# Design review: an antibody Fv against an acidic face of acyl carrier protein

The site posed a problem of mixed chemistry. This face of an acyl carrier protein from Gammaproteobacteria was crowded with glutamates and aspartates, with an arginine among them and a hydrophobic patch alongside. Carboxylates are costly to strip of water, and an antibody covering this surface had to repay that cost.

Target sequence: MDTKQLRELILTELCNIAPEIEKDEVPDDQDFREALELDSMDFLSLVIAVSQQTKVNIPEVDYPKVLTLNDMINYINNN

Starting Fv: VH: QVQLVQSGAEVKKPGASVKVSCKASGYTFINYWIHWVRQAPGQGLEWMGYIDPMLNITKYAQNFQDRVTMTRDTSISTAYMELSRLRSDDTAVYYCARASEESKLDILGYWGQGTTVTVSS VL: DIVMSQSPSSLSASVGDRVTITCKSSQSLYFSIKNANFLAWYQQKPGKSPKLLIYWASNRASGVPDRFSGSGSGTDFTLTISSLQPEDFATYYCQQHQSGVTFGQGTKLEIK

Backbone model:
Amino acid sequence: MDTKQLRELILTELCNIAPEIEKDEVPDDQDFREALELDSMDFLSLVIAVSQQTKVNIPEVDYPKVLTLNDMINYINNN
Amino acid sequence: QVQLVQSGAEVKKPGASVKVSCKASGYTFINYWIHWVRQAPGQGLEWMGYIDPMLNITKYAQNFQDRVTMTRDTSISTAYMELSRLRSDDTAVYYCARASEESKLDILGYWGQGTTVTVSS
Amino acid sequence: DIVMSQSPSSLSASVGDRVTITCKSSQSLYFSIKNANFLAWYQQKPGKSPKLLIYWASNRASGVPDRFSGSGSGTDFTLTISSLQPEDFATYYCQQHQSGVTFGQGTKLEIK
């Protein structure tokens, strides 16, 4: 999946989970949880949704590797 | 009532490690981040890091990255901070703090009583 | 890292005075979704744990007297005590929480 498609997928899922968030407000390299005040359940929901739609498994031990938009894109593209 | 009760004072030699516990009560432990903050004698507050106890995700301040480990045991609602390779300038009061209800993350609404760690030769 | 600078480092005042303490961040702390600035203020008395006073720059925490108020936006923030009481002599810290946590160096408020 190219980077633009994957970015749009992640942003769409994020807005589905937290409808108050606008796609252009999501930072590229800041931790989602801190920057967006995204709680642990919402972050988990995002990881699960992205994992399901990309068919890339993201185990709990790897959650620290997917905390930013760019980190999540890179994780998916390299796994 | 929300309470954070920390383990007792410690005296350590340089090069040793210390592990401070923070037992939480009065709320659902995994729903709030636990932060660790220290204060050397006569100095200001220095953030060390946090743990998200639900997801077991940690973030450490850069100055502590290679020496600190933060863990938790959800079965006993307890967070831990371990600092290794102690130096005399690690002498401080170490606090745990829970996030406030408003964010659940990083506004520090509740504080433990502090644990004094003294590092001396 | 976001640097937090407080001014003044110390300050002497009398009971009944109006006191202002300032805090400046190296980056904007404003978050448009919450319409909030990720800035908190804490009070610490000698030998005691810190106590949250103000969150999101201007919201008083539960149980905090209304003589304490916070203001500011972006990079420049102020804590005001409108009529100083004997119990307000303490050290005050600002804190950002936009990216990790950083405290200001503290402002010691002493009796004149």
């Amino acid at each position: 999946m190219d980077t633009k498609q994957l970015r749009e997928l992640i942003l769409t899922e994020l807005c589905n989970i937290a409808p108050e968030i606008e796609k252009d407000e999501v930072p590229d390299d800041q931790d989602f949880r801190e920057a967006l005040e995204l709680d642990s359940m919402d972050f988990l929901s995002l990881v699960i949704a992205v994992s399901q739609q990309t068919k890339v498994n993201i185990p709990e031990v790897d959650y620290p590797k997917v905390l930013t938009l760019n980190d999540m894109i890179n994780y998916i593209n390299n796994n | 009532q929300v309470q954070l009760v920390q383990s007792g004072a410690e005296v350590k030699k340089p090069g040793a490690s210390v592990k401070v516990s923070c037992k939480a009560s009065g709320y659902t432990f995994i729903n709030y981040w636990i932060h660790w903050v220290r204060q050397a004698p006569g100095q200001g507050l220095e953030w060390m890091g946090y743990i998200d106890p639900m997801l077991n995700i940690t973030k450490y301040a850069q100055n502590f990255q290679d020496r600190v480990t933060m863990t938790r045991d959800t079965s006993i609602s307890t967070a831990y901070m371990e600092l290794s390779r102690l130096r005399s300038d690690d002498t401080a009061v170490y606090y745990c703090a829970r996030a406030s209800e408003e964010s659940k993350l990083d506004i520090l609404g509740y504080w433990g009583q502090g644990t004094t760690v003294t590092v001396s030769s | 890292d976001i640097v937090m600078s407080q001014s003044p480092s110390s300050l002497s005042a009398s009971v009944g005075d109006r006191v202002t303490i300032t805090c400046k961040s190296s980056q904007s702390l404003y978050f448009s979704i919450k319409n909030a600035n990720f800035l908190a203020w804490y009070q610490q008395k000698p030998g005691k744990s810190p106590k949250l006073l103000i969150y999101w720059a201007s919201n008083r925490a539960s149980g905090v007297p209304d003589r304490f108020s916070g203001s500011g936006s972006g990079t420049d923030f102020t804590l005001t005590i409108s009529s100083l009481q004997p119990e307000d002599f303490a050290t005050y810290y600002c804190q950002q929480h936009q990216s990790g946590v950083t405290f200001g160096q503290g402002t010691k408020l002493e009796i004149k």

Every structure and outcome here came from computation, not from measurement. Binder residues carry the prefix HC or LC, for heavy or light chain, and unprefixed residues belong to the target. Numbering runs sequentially along each chain rather than following an antibody scheme. Each trial was compared with the working design, the best found up to that point.

## 1. HC L105Y

HC L105, in CDR-H3, rested against target E37. On the matter of HC L105Y, predicted binding suffered badly, and the substitution was dropped. No reliable pose emerged, so there were no new contacts to inspect. The aromatic ring may have been too bulky for the space.

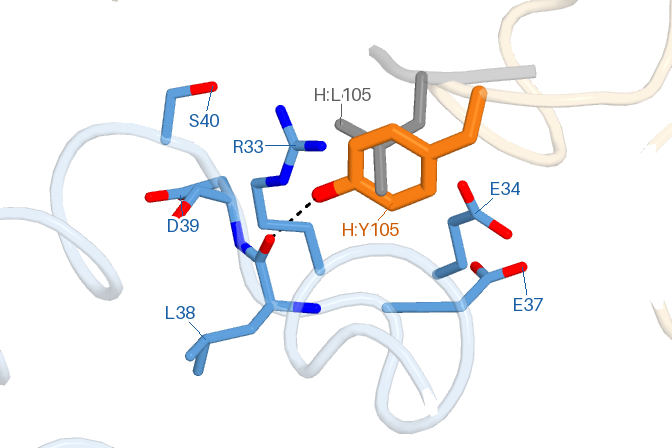
HC L105Y is shown near target R33, E37, L38 and D39, with the old side chain gray, the new one orange and target residues blue. These views use one predicted model apiece and draw its polar contacts as dashes; only those that persist from model to model count as bonds in the text.

## 2. HC L105E

The same leucine beside E37 became glutamate. The predicted consequence was weakened binding, and leucine stayed. HC E105 still touched E37 but brought a negative charge close to it, and repulsion was the likely cost. Elsewhere, R33 gained contacts with HC D52 and HC I57, while the LC G100 backbone lost its hydrogen bond to E34.

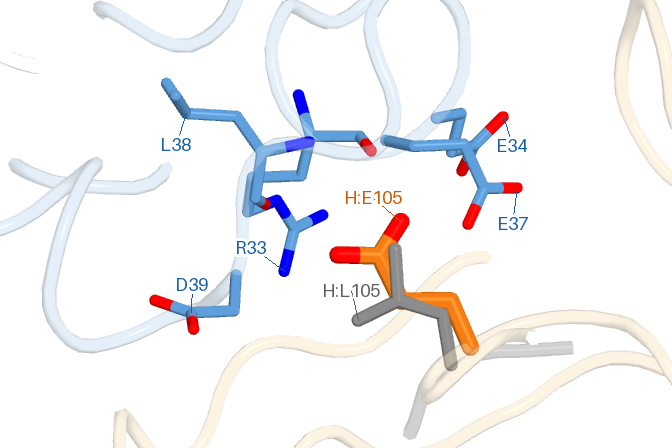
HC L105E is shown with target E37, L38 and D39.

## 3. LC S99E

LC S99, in CDR-L3, only grazed E34. The computed binding call for LC S99E was no real change, and it was not adopted. The glutamate brushed Q30 and E34, and HC K59 settled against E34. The position was probably too peripheral for the added charge to matter.

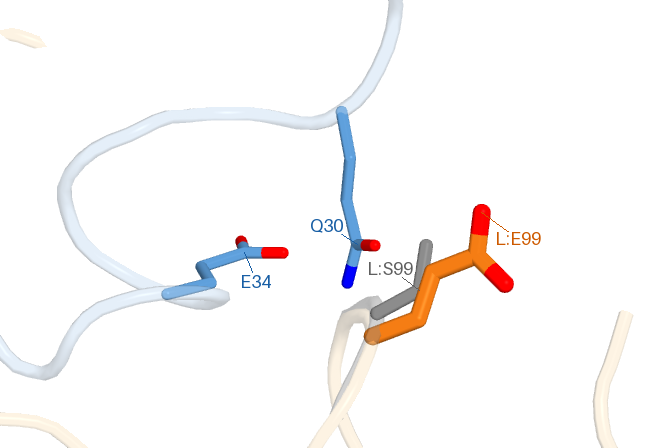
LC S99E is shown with target Q30 and E34.

## 4. HC I57Y + LC F31I

HC I57, in CDR-H2, lay against Y63 and L67, while LC F31, in CDR-L1, covered A35 and L36. With HC I57Y + LC F31I, engagement with the target was predicted to be severely impaired, and both were discarded. The complex could not be modelled with confidence. Crowding by the tyrosine or loss of the LC ring could have been responsible, but the trial did not separate them.

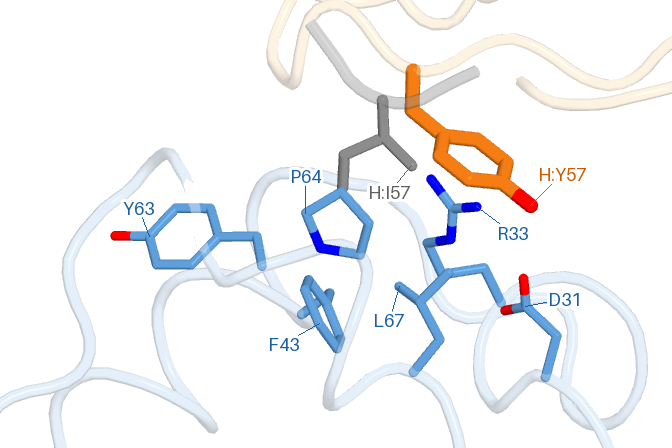
HC I57Y is shown with target F43, Y63, P64 and L67.

## 5. LC F31Y

LC F31, lying over A35 and L36, became tyrosine. The outcome was a predicted gain in binding, and LC F31Y entered the working design. The ring touched the same residues as before, so the contacts did not explain why adding a hydroxyl helped.

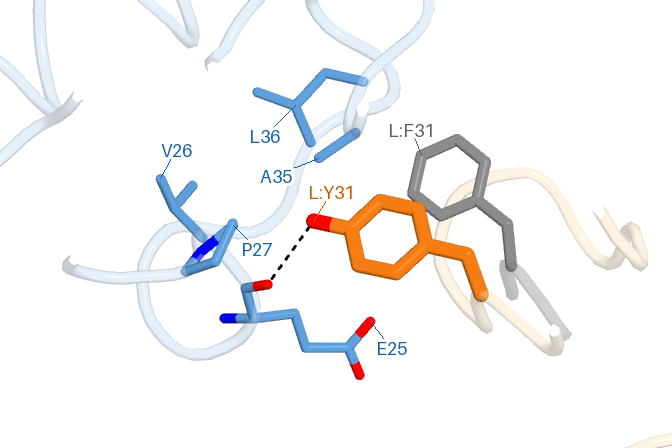
LC F31Y is shown with target E25, A35 and L36.

## 6. LC F38R

LC F38, in CDR-L1, leaned on A35 and E37. Predicted affinity with LC F38R improved over the working design, and the substitution was carried forward. Arginine formed a salt bridge with E37 and hydrogen bonds to the backbone of E34 and A35, probably suiting these oxygen atoms better than a nonpolar ring had.

Nearby, LC Y31 gained a hydrogen bond to the A35 backbone, and R33 gained a salt bridge with HC D52 and contact with HC I57. The salt bridge from LC K34 to E20 and the hydrogen bond from LC G100 to E34 were lost.

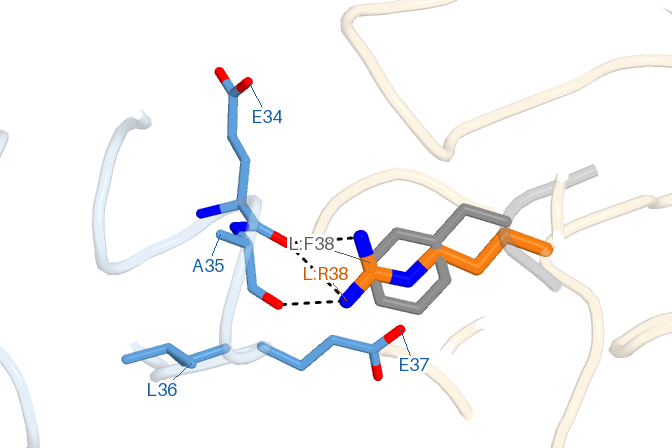
LC F38R is shown with target E34, A35 and E37.

## 7. LC R38M

LC R38, which held E37 and the backbone of E34 and A35, became methionine. Modelled binding suffered heavily, so arginine remained. Methionine scarcely reached E37, and LC Y31 also lost contact with that residue. A long side chain apparently offered little here without charge or hydrogen bond donors.

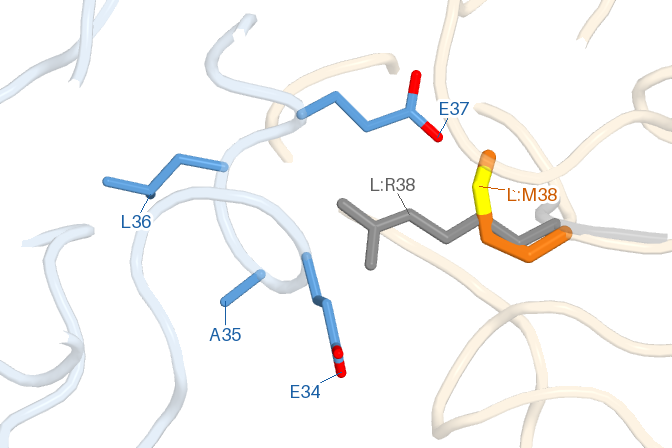
LC R38M is shown with target E34, A35 and E37.

## 8. HC L105N

HC L105 by now touched both E37 and L38. The expected consequence of HC L105N was preserved binding, and the working design stood. Asparagine hydrogen bonded to the backbone of R33 and L38, and HC S103 bonded to E37. These polar contacts seemingly made up for the lost packing, from a side chain of similar size.

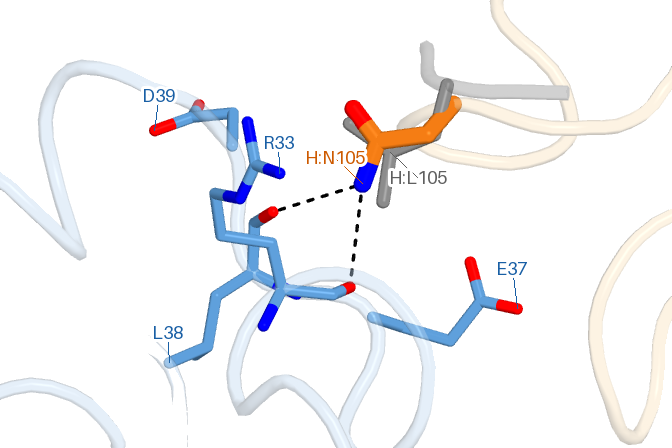
HC L105N is shown with target R33, E37 and L38.

## 9. LC W56H

LC W56, in CDR-L2, made only glancing contact with E37. The predicted call for LC W56H was essentially no change, and tryptophan was retained. Histidine found no lasting contact, while LC R38 added packing against E37. The large ring had probably contributed little.

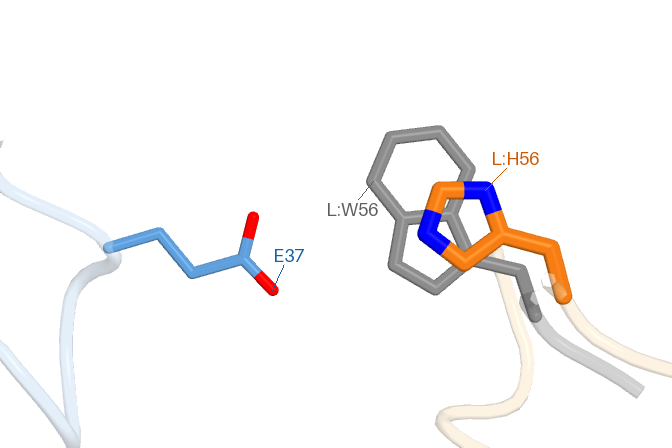
LC W56H is shown with target E37.

## 10. LC R38S

Serine replaced LC R38, the partner of E37 and of the E34 and A35 backbone. Engagement was predicted to be greatly impaired, and the substitution was rejected. Serine made no stable contact with the target. New hydrogen bonds from HC S103 to E37 and from LC Y31 to its backbone apparently could not replace the reach and charge of arginine.

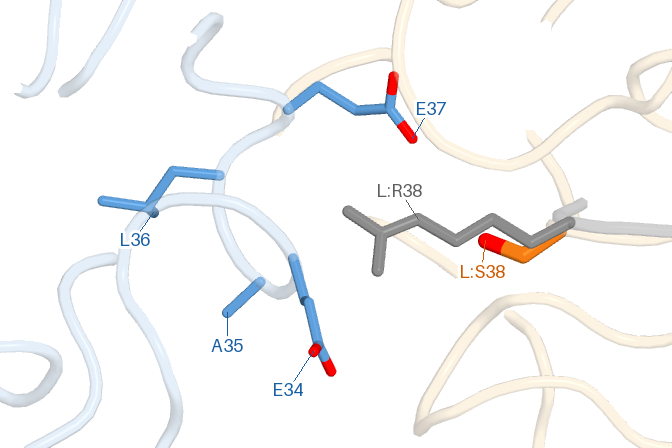
LC R38S is shown with target E34, A35 and E37.

## 11. HC L105I + HC D106M

In CDR-H3, HC L105 lay against E37 and L38, whereas HC D106 had no persistent target contact. The outcome of HC L105I + HC D106M was a computed gain in binding, and both joined the working design. Isoleucine touched E37, and methionine made no lasting contact. HC S103 gained a hydrogen bond to E37, and HC I57 left R33.

Removing a negative charge, which had sat near E37 in the starting design, plausibly eased repulsion. Neither substitution was tried alone, however, so the credit belonged to the pair.

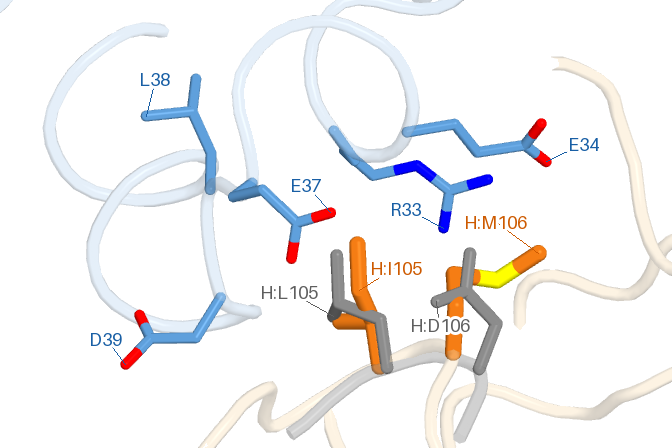
HC L105I + HC D106M are shown with target E37, L38 and D39.

## 12. LC I33V

LC I33, in CDR-L1, sat against E20, I21 and E25. Predicted affinity with LC I33V showed no real departure from the working design, which kept isoleucine. Valine retained E20 and I21 but not E25, and LC Y31 lost its hydrogen bond and packing with A35. This edge of the site seemed to tolerate a slightly smaller branched residue.

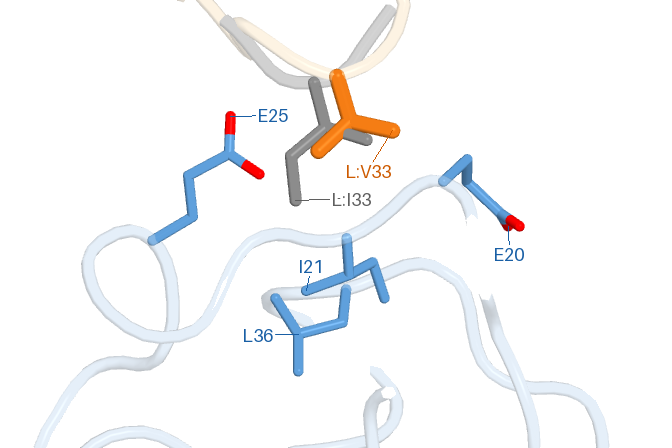
LC I33V is shown with target E20, I21 and E25.

## 13. HC D52R

HC D52, in CDR-H2, formed a salt bridge with R33 and a hydrogen bond to S40. With HC D52R, predicted binding suffered severely, and aspartate stayed. No dependable pose was found. Although the target was acidic overall, this position faced an arginine, so a larger, positive side chain probably brought repulsion and crowding.

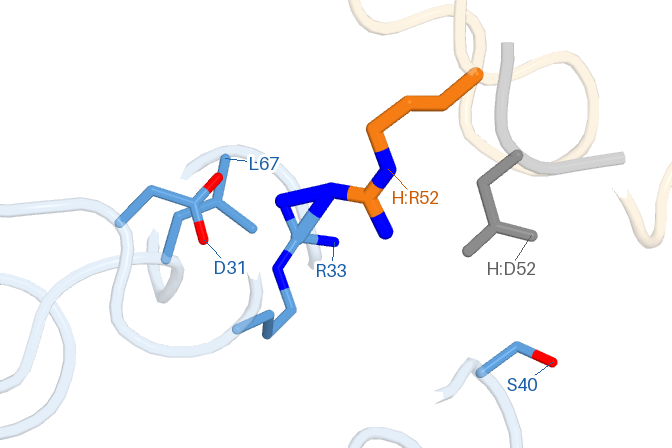
HC D52R is shown with target D31, R33 and S40.

## 14. HC Y50D + LC R38E

HC Y50, in CDR-H2, hydrogen bonded to R33 and E34 and rested on E34, while LC R38 held A35 and E37. The modelled consequence of HC Y50D + LC R38E was greatly weakened binding, and neither was kept. HC D50 sat near E34 and LC E38 near E37, suggesting repulsion at both places, in unknown shares. Among wider shifts, HC W33 lost its hydrogen bond to S40 and HC K104 its salt bridge with D39.

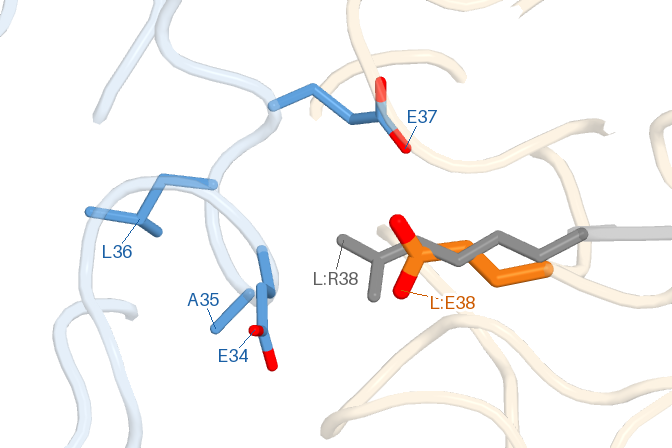
LC R38E is shown with target E34, A35 and E37.

## 15. HC I105R

HC I105 rested on E37. The binding call for HC I105R was a predicted loss, and isoleucine remained. Arginine made a salt bridge with E37, bonded to the backbone of E37 and L38, and reached D39. However, the links from HC S103 to E37, HC K104 to D39 and LC Y31 to the A35 backbone disappeared. The long side chain may have competed for acids that already had partners.

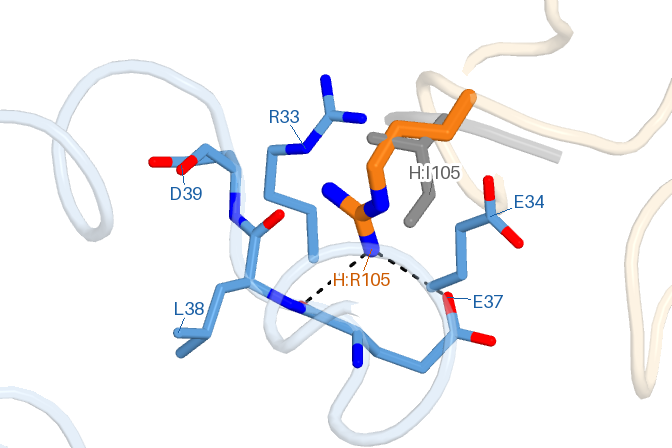
HC I105R is shown with target E37, L38 and D39.

## 16. HC K59L

HC K59, in CDR-H2, formed salt bridges with D31 and E34. Once the binder took on HC K59L, its expected engagement was impaired, so lysine was kept. Leucine only skimmed E34, and HC I57 regained contact with R33. Losing the charge pairing was the likely cause.

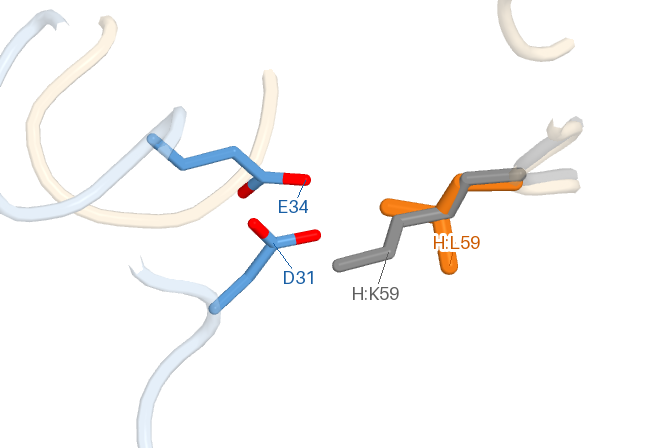
HC K59L is shown with target D31 and E34.

## 17. HC I105L + LC Y31F

This trial restored two starting residues. HC I105 had touched E37, and LC Y31 had covered A35, L36 and E37 while bonding to the backbone of the first two. The predicted outcome of HC I105L + LC Y31F was no real change in binding, and the working design stood.

Leucine still touched E37. Phenylalanine lay on L36 and E37 without the hydrogen bonds, while LC I33 picked up L36 and HC I57 picked up R33. Unless the substitutions offset each other, the hydroxyl was dispensable by this stage, and HC D106M may have mattered more than its partner in trial 11.

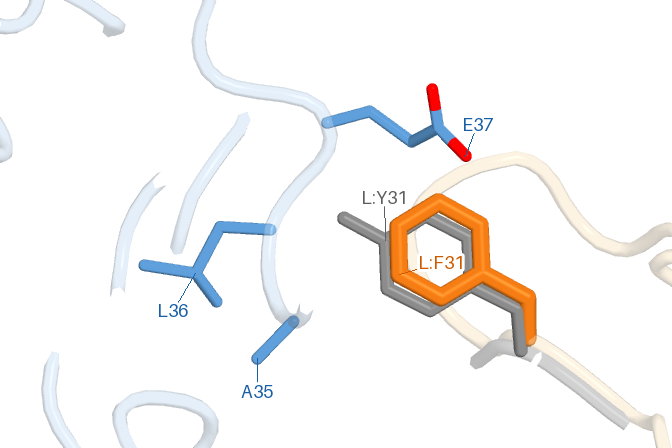
LC Y31F is shown with target A35, L36 and E37.

## 18. HC Y50E + HC L55P

In CDR-H2, HC Y50 bonded to R33 and E34, and HC L55 nestled among S40, F43, L44 and Y63. Computed affinity with HC Y50E + HC L55P declined steeply from the working design, and both were discarded. Glutamate paired with R33 but lay close to D31 and E34. Proline retained only Y63, and HC M54 lost its packing on S40 and M41. Repulsion and reduced hydrophobic coverage were both plausible causes, but neither was isolated.

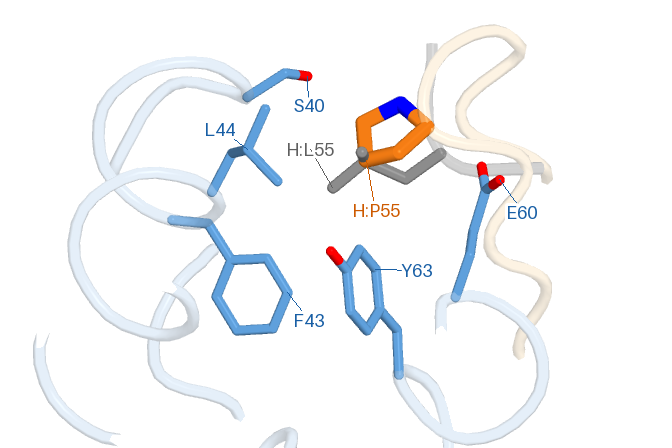
HC L55P is shown with target S40, F43, L44 and Y63.

## The final design and what the predictions favored

The best design was the one reached in trial 11, carrying HC L105I + HC D106M + LC F31Y + LC F38R. It was predicted to bind far better than the start, with a confidently modelled interface.

Final Fv: VH: QVQLVQSGAEVKKPGASVKVSCKASGYTFINYWIHWVRQAPGQGLEWMGYIDPMLNITKYAQNFQDRVTMTRDTSISTAYMELSRLRSDDTAVYYCARASEESKIMILGYWGQGTTVTVSS VL: DIVMSQSPSSLSASVGDRVTITCKSSQSLYYSIKNANRLAWYQQKPGKSPKLLIYWASNRASGVPDRFSGSGSGTDFTLTISSLQPEDFATYYCQQHQSGVTFGQGTKLEIK

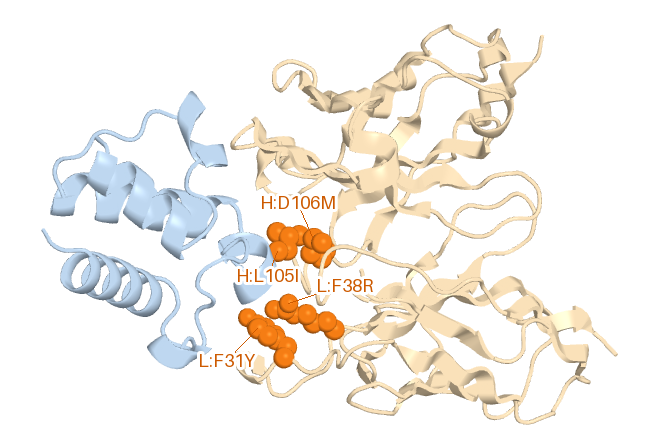
The final complex is shown with the target pale blue, the binder pale orange and the side chains that differ from the start as orange spheres.

The predictions favored charges matched to their immediate neighbours. The clearest case was arginine at LC 38, which reached both E37 and the nearby backbone and outperformed phenylalanine, methionine and serine. They also favored lysine at HC 59 against D31 and E34, and aspartate at HC 52 against R33.

At HC 105 they favored a medium-sized, uncharged residue such as leucine, isoleucine or asparagine. Methionine in place of aspartate at HC 106 was supported only as part of a pair. An aromatic ring suited LC 31, although the advantage of tyrosine appeared to depend on context. HC Y50 beside R33 and E34, and HC L55 and HC I57 on the hydrophobic patch, looked worth keeping, on evidence from paired substitutions only. LC 33, LC 56 and LC 99 tolerated the changes tried.

The predictions disfavored acids placed directly against target acids, a positive charge facing R33, and bulky or charged residues at HC 105, even one that made a salt bridge of its own.